Q: Which surface does this 63-residue minibinder cover on its target, the UPF0102 protein FBQ74_04135 from Salinimonas?

The target is: MSRLAGQQAEDKAESYLLAQGLKTEARNFQTRYGELDIVMRDGQTWVCVEVKARRSSSHGVASEFVTASKYRKLQTCFEQFLLAHGLNPNHTSMRLDVVALDNQNLQWIKNIAG

The starting binder is: MSLLERIARHIRAGGTPEEAARAVRRLGPEEARELKRLARSDIPDPELRRAVIMARLQYVFNQ

Structure prediction before any mutation:
Amino acid sequence: MSRLAGQQAEDKAESYLLAQGLKTEARNFQTRYGELDIVMRDGQTWVCVEVKARRSSSHGVASEFVTASKYRKLQTCFEQFLLAHGLNPNHTSMRLDVVALDNQNLQWIKNIAG
Amino acid sequence: MSLLERIARHIRAGGTPEEAARAVRRLGPEEARELKRLARSDIPDPELRRAVIMARLQYVFNQ
């Protein structure tokens, strides 16, 4: 697996979401607890977007793309991102989304934790 | 002429965002980085902003 292929998938996801009206706030935000692929705004809601390569046998359910362990790490990292931006996670509208990609298709799965 | 001005010229001439994207699809590395930056920026003119985002979308999906 190549870093360039992963960056290309993230570029496609970001560009698609920009076209849907979201605004990019960050890419590849890292902490010792994990990394956020893309952070975006959907109106006043802060959105962490996890980008996944899609297999032809997948049916697109969010739980098939993000494990419970990965979900907890993403949530911790996302709260750290919000704190770094002067926001209180307890009072900030936030959401976790998945964009699943293959060569011909993109599936945007909104709000996998809510 | 700047990348943004090239896109703006196509829009002012009545071109669609897709036509503007065709005009900029053969970008060198620096222009490609500038297009990425522009797509993330707050461009005041809504039609120009839409054209920039469409140009970036088409560029990325044609890689």

A: It covers a helix face running from Asp11 to Ala19, plus nearby strand residues including Lys23 and Arg27. All structures and outcomes here are computed predictions, not measurements.

Binder Arg40, Asp42 and Arg56 form salt bridges with target Glu14, Lys23 and Asp11, respectively. Along binder helix 4, Ile53 rests on target Leu18 and Ala19, Leu57 on Ser15, Val60 on Asp11 and Lys12, and Phe61 on Lys12.

Q: Could the binder mutation R40F weaken the interaction?

A: Yes, it is predicted to. Arg40, in helix 3, pairs with target Glu14, though it also lies near the like-charged target Arg27. Phenylalanine removes the charge, and the variant has no reliable placement, suggesting that the attraction matters more than the repulsion.

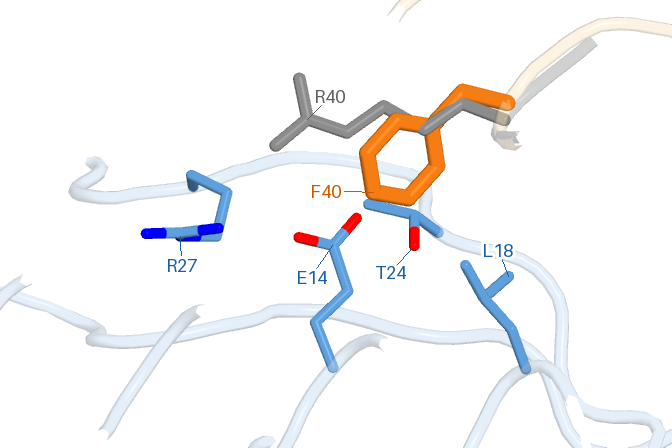
R40F laid onto the earlier pose, with the old side chain gray, the new one orange, and target Glu14, Leu18, Thr24 and Arg27 blue. Throughout, dashed lines are the polar contacts of just the one model drawn; only those that persist from model to model count as bonds in the text.

Q: Can you tell me whether F61V damages the interface?

A: Yes, predicted binding suffers. The binder's Phe61 lies against target Lys12, whereas with valine the docking is uncertain. A short, branched side chain may fail to reach the lysine's hydrocarbon stem.

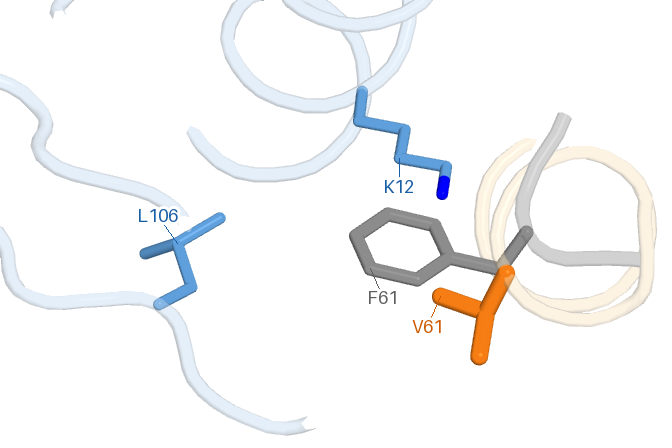
F61V beside target Lys12 and Leu106.

Q: Would a variant with A39F, R56Q and F61L bind less well than the best design so far?

A: Yes, less well in the prediction, and its position is unresolved. Ala39 in binder helix 3, which only grazes target Leu18, becomes bulky. Glutamine cannot keep the salt bridge to target Asp11, and leucine replaces the ring on target Lys12. No single mutation can be blamed.

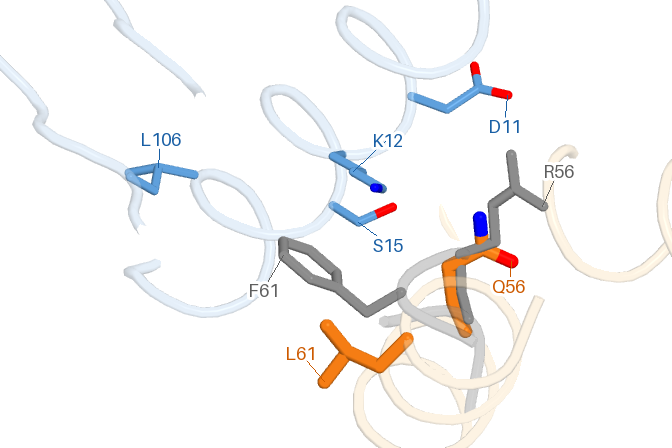
F61L and R56Q laid onto the earlier pose, with target Asp11, Lys12, Ser15 and Leu106.

Q: What happens to binding if we go with R40K?

A: It is expected to weaken. Lysine keeps the positive charge, yet no dependable arrangement emerges. Pairing with target Glu14 may need arginine's longer reach and its broad, hydrogen-bonding tip.

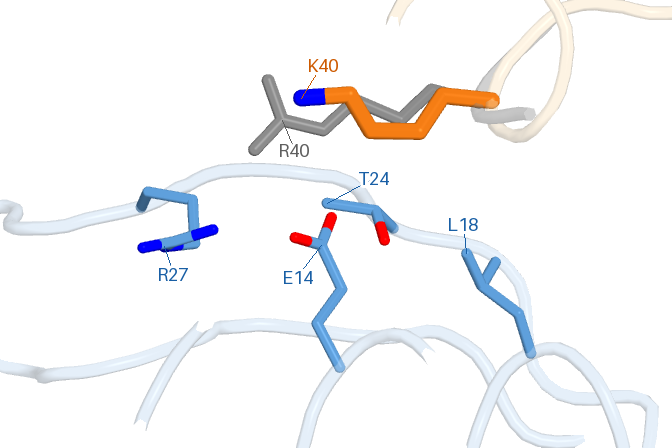
R40K near target Glu14, Leu18, Thr24 and Arg27.

Q: Summarise the binding consequence of combining R40A, D42E and L57P.

A: Reduced predicted binding, with no clear docking. Alanine cannot bridge to target Glu14, glutamate lengthens the loop side chain that pairs with target Lys23, and proline may distort helix 4 where it meets target Ser15. Their effects cannot be separated.

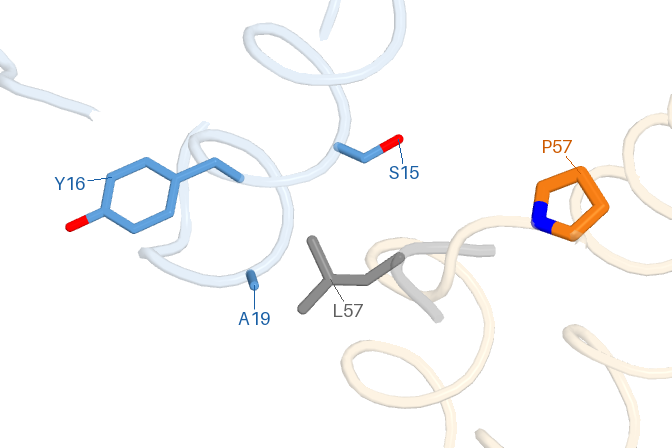
L57P laid onto the earlier pose, with target Ser15, Tyr16 and Ala19.

Q: Does A39K tend to improve or spoil binding?

A: It tends to spoil it, as modelled. The binder's Ala39 just brushes target Leu18, and a long, charged side chain may fit poorly beside that nonpolar residue. The variant's placement is too doubtful to confirm this.

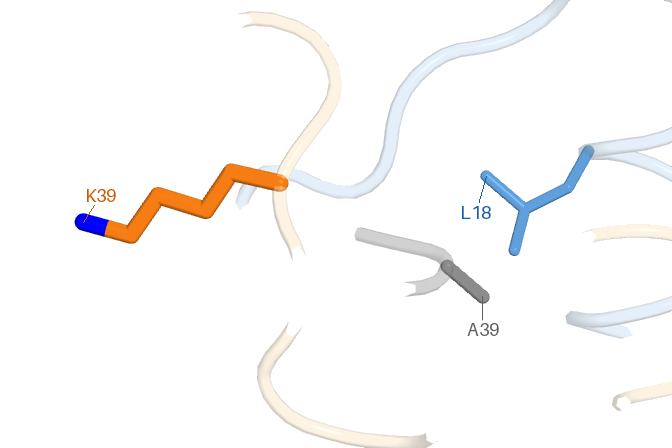
A39K laid onto the earlier pose, with target Leu18.

Q: Could R40Y weaken the interaction?

A: Yes, weaker binding is predicted, without a trustworthy binding geometry. Tyrosine can donate a hydrogen bond, but that apparently does not replace arginine's charge pairing with target Glu14.

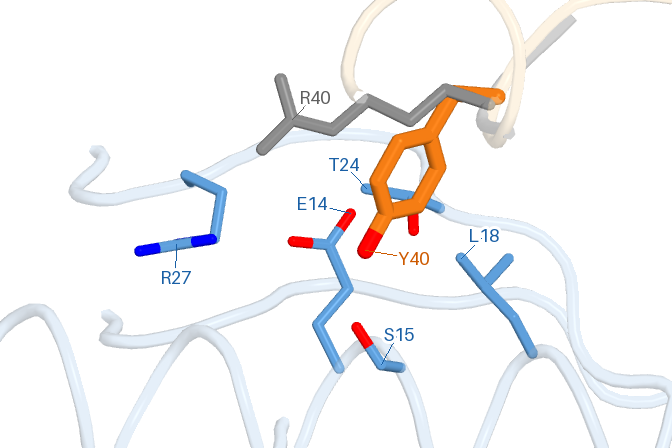
R40Y laid onto the earlier pose, with target Glu14, Ser15, Leu18, Thr24 and Arg27.

Q: Does R56Y damage the interface?

A: Yes, computed binding suffers. Binder helix 4 gives up its salt bridge to target Asp11, and where the tyrosine settles is unclear. In this sequence, nothing seems to make up for the loss.

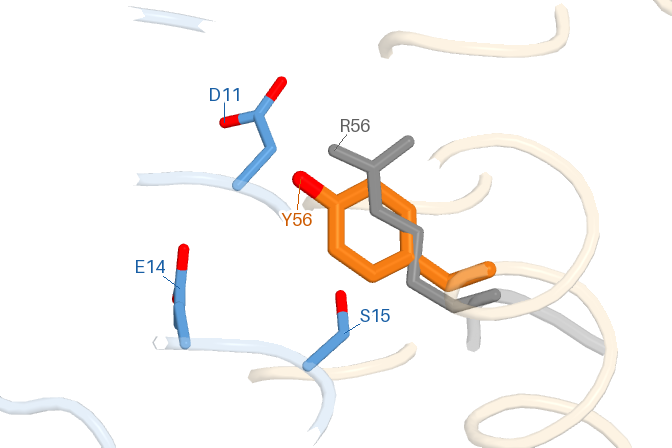
R56Y laid onto the earlier pose, with target Asp11, Glu14 and Ser15.

Q: Would the R40M variant bind less well than the best design so far?

A: Yes, that is the prediction, and its contacts cannot be assigned reliably. Methionine is long and flexible but neutral, which again points to the salt bridge with target Glu14. The starting binder remains the best design so far.

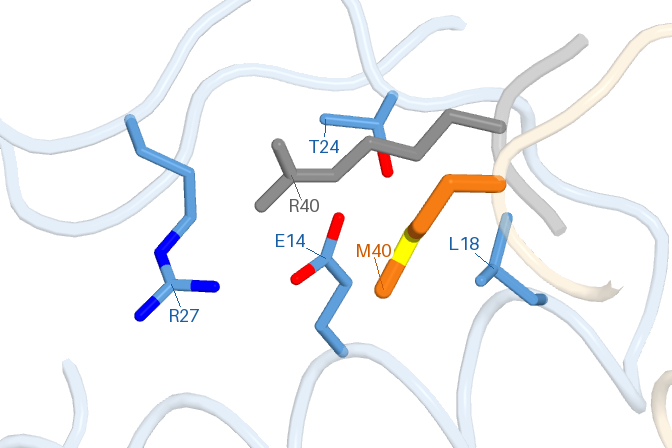
R40M near target Glu14, Leu18, Thr24 and Arg27.

Q: What happens to binding with F61M?

A: It is predicted to improve, and F61M is carried forward. Methionine lies against target Lys12 just as phenylalanine does. Its flexible chain may adapt better here, but the contacts alone do not explain the gain.

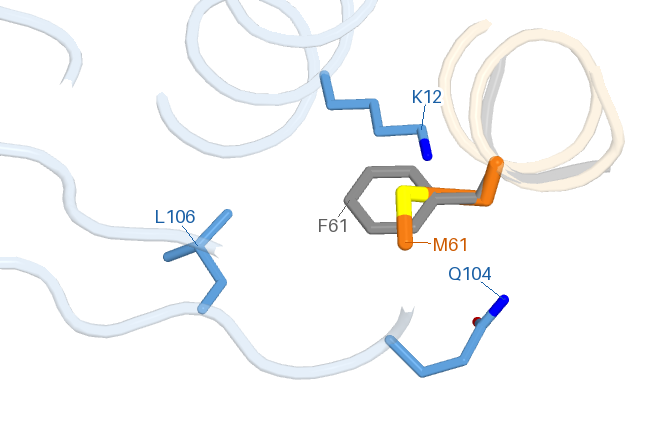
F61M beside target Lys12, Gln104 and Leu106.

Q: Sum up the consequence of adding R33E.

A: Enhanced predicted binding, so R33E joins F61M in the best design so far. Neither residue at this helix 3 position keeps a lasting contact with the target. The charge reversal may act indirectly, perhaps by easing repulsion within an arginine-rich binder.

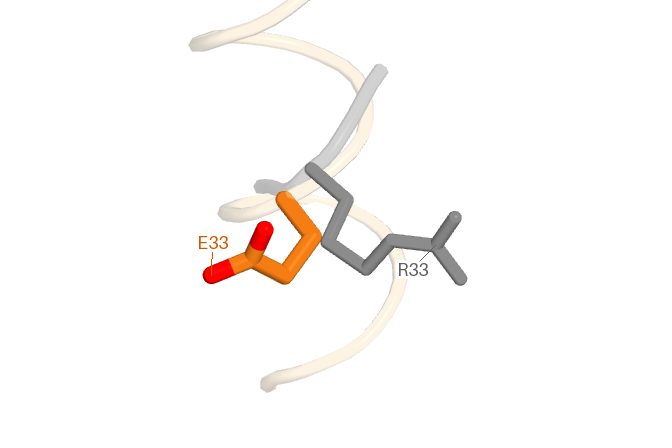
R33E on the binder, with no target residue close enough to draw.

Q: Does L57M tend to improve or spoil binding?

A: It is expected to spoil it, so leucine stays. In the best design so far, Leu57 touches target Tyr16 as well as Ser15. Methionine keeps only Ser15, and losing that packing without a replacement may account for the drop.

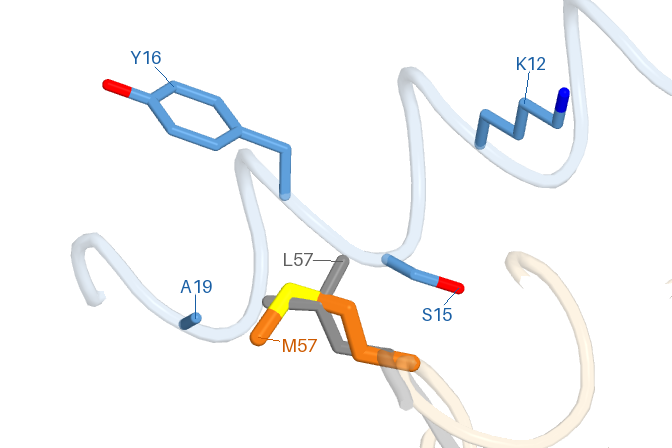
L57M near target Lys12, Ser15, Tyr16 and Ala19.

Q: Could R56Y weaken the interaction now that R33E and F61M are present?

A: Yes, it is predicted to, and it is not kept. Tyr56 trades the salt bridge with target Asp11 for a hydrogen bond to target Glu14 and packing against Glu14, Ser15 and Leu18. Binder Lys36 takes over Asp11 and binder Arg40 reaches target Thr24, but binder Leu57 loses target Tyr16. Added contacts evidently do not guarantee a better design.

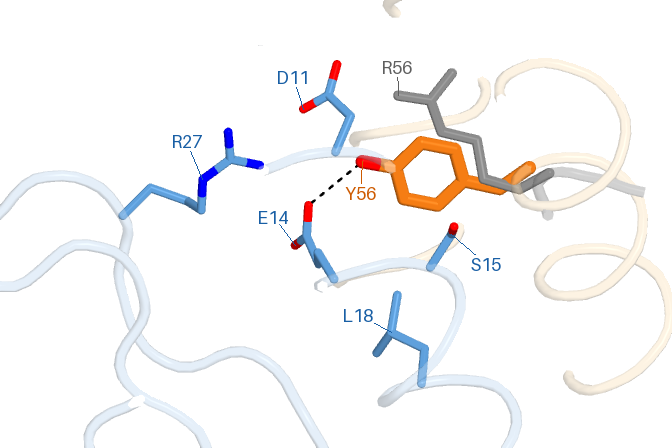
R56Y among target Asp11, Glu14, Ser15, Leu18 and Arg27.

Q: Can you tell me whether S41E damages the interface?

A: No, predicted binding holds about level. Neither serine nor glutamate in this binder loop engages the target consistently, which may be why it matters little. The best design so far keeps Ser41.

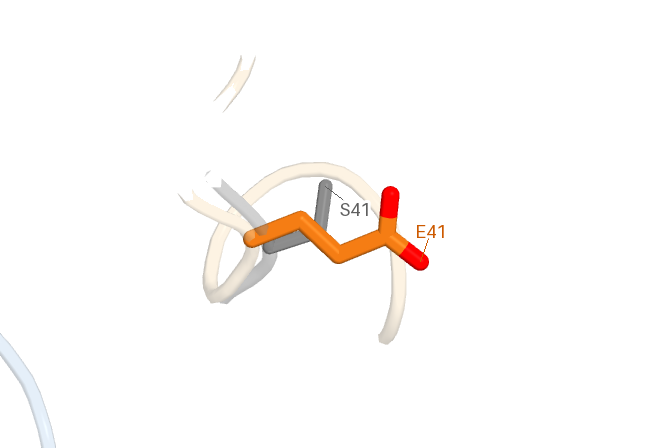
S41E on the binder, with no target residue close enough to draw.

Q: Would R40Y, made in the present sequence, bind less well than the best design so far?

A: Yes, far less well by prediction, so Arg40 stays. Tyrosine cannot form the salt bridge to target Glu14, and the binder has no convincing placement. R33E and F61M apparently do not make that arginine dispensable.

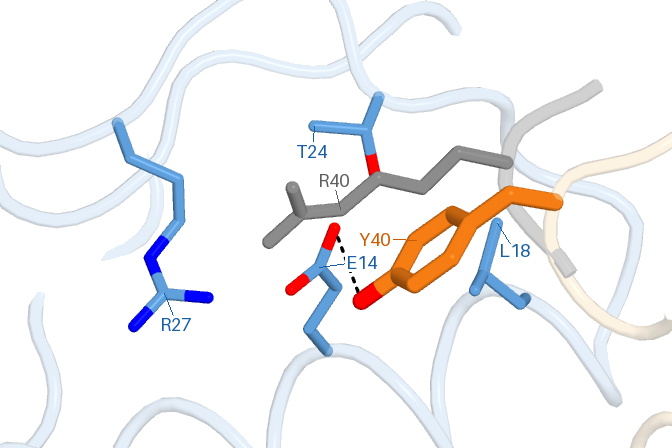
R40Y near target Glu14, Leu18, Thr24 and Arg27.

Q: What happens if we go with R56Y, L57M and M61F together?

A: Predicted binding improves, and all three are kept. Tyr56 again gives up target Asp11, hydrogen-bonds to target Glu14 and lies against Glu14, Ser15 and Leu18. Met57 touches target Ser15 and Ala19, where leucine touches Ser15 and Tyr16, and the restored Phe61 replaces methionine on target Lys12. Binder Lys36 bridges to target Asp11, while binder Arg40 adds packing against target Glu14 and Thr24.

R56Y and L57M each fare worse alone, and phenylalanine trails methionine in the starting sequence, so the benefit seems to depend on the combination. Perhaps Tyr56 favors a seating of helix 4 that Met57 and Phe61 accommodate, but none earns the credit individually.

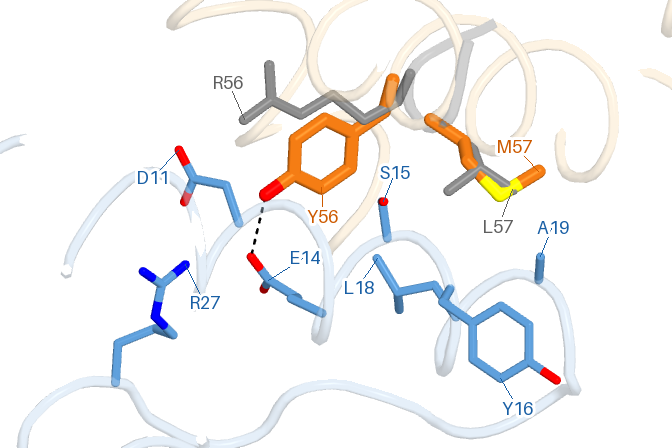
R56Y and L57M with target Asp11, Glu14, Ser15, Tyr16, Leu18, Ala19 and Arg27.

Q: Which design is best overall?

A: That last variant, which differs from the start by R33E, R56Y and L57M. It is predicted to bind far better than the starting binder, and its interface is modelled with confidence.

Its sequence is: MSLLERIARHIRAGGTPEEAARAVRRLGPEEAEELKRLARSDIPDPELRRAVIMAYMQYVFNQ

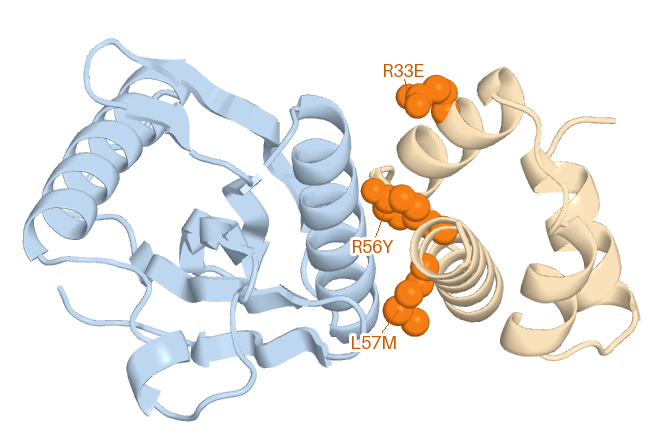
The whole final complex, with the target pale blue, the binder pale orange, and the side chains changed by R33E, R56Y and L57M as orange spheres.

Q: What does this target want from a binder?

A: The predictions favor complementary charges around a closely packed helix. Binder Arg40, facing target Glu14, has the strongest support, since every replacement tried fares worse, even lysine. Binder Lys36 and Asp42 pair with target Asp11 and Lys23, and the nonpolar Ile53 and Val60 cover the target helix, though none of these is tested alone. Away from the interface, glutamate is favored over arginine at binder position 33.

Binder position 61 suits a sizeable nonpolar side chain against target Lys12, methionine or phenylalanine depending on its neighbors. Tyr56 and Met57 are favored together with Phe61, covering target Glu14, Ser15, Leu18 and Ala19. The predictions argue against replacing Arg40, putting lysine at 39, shrinking 61 to valine, or introducing Tyr56 or Met57 on its own.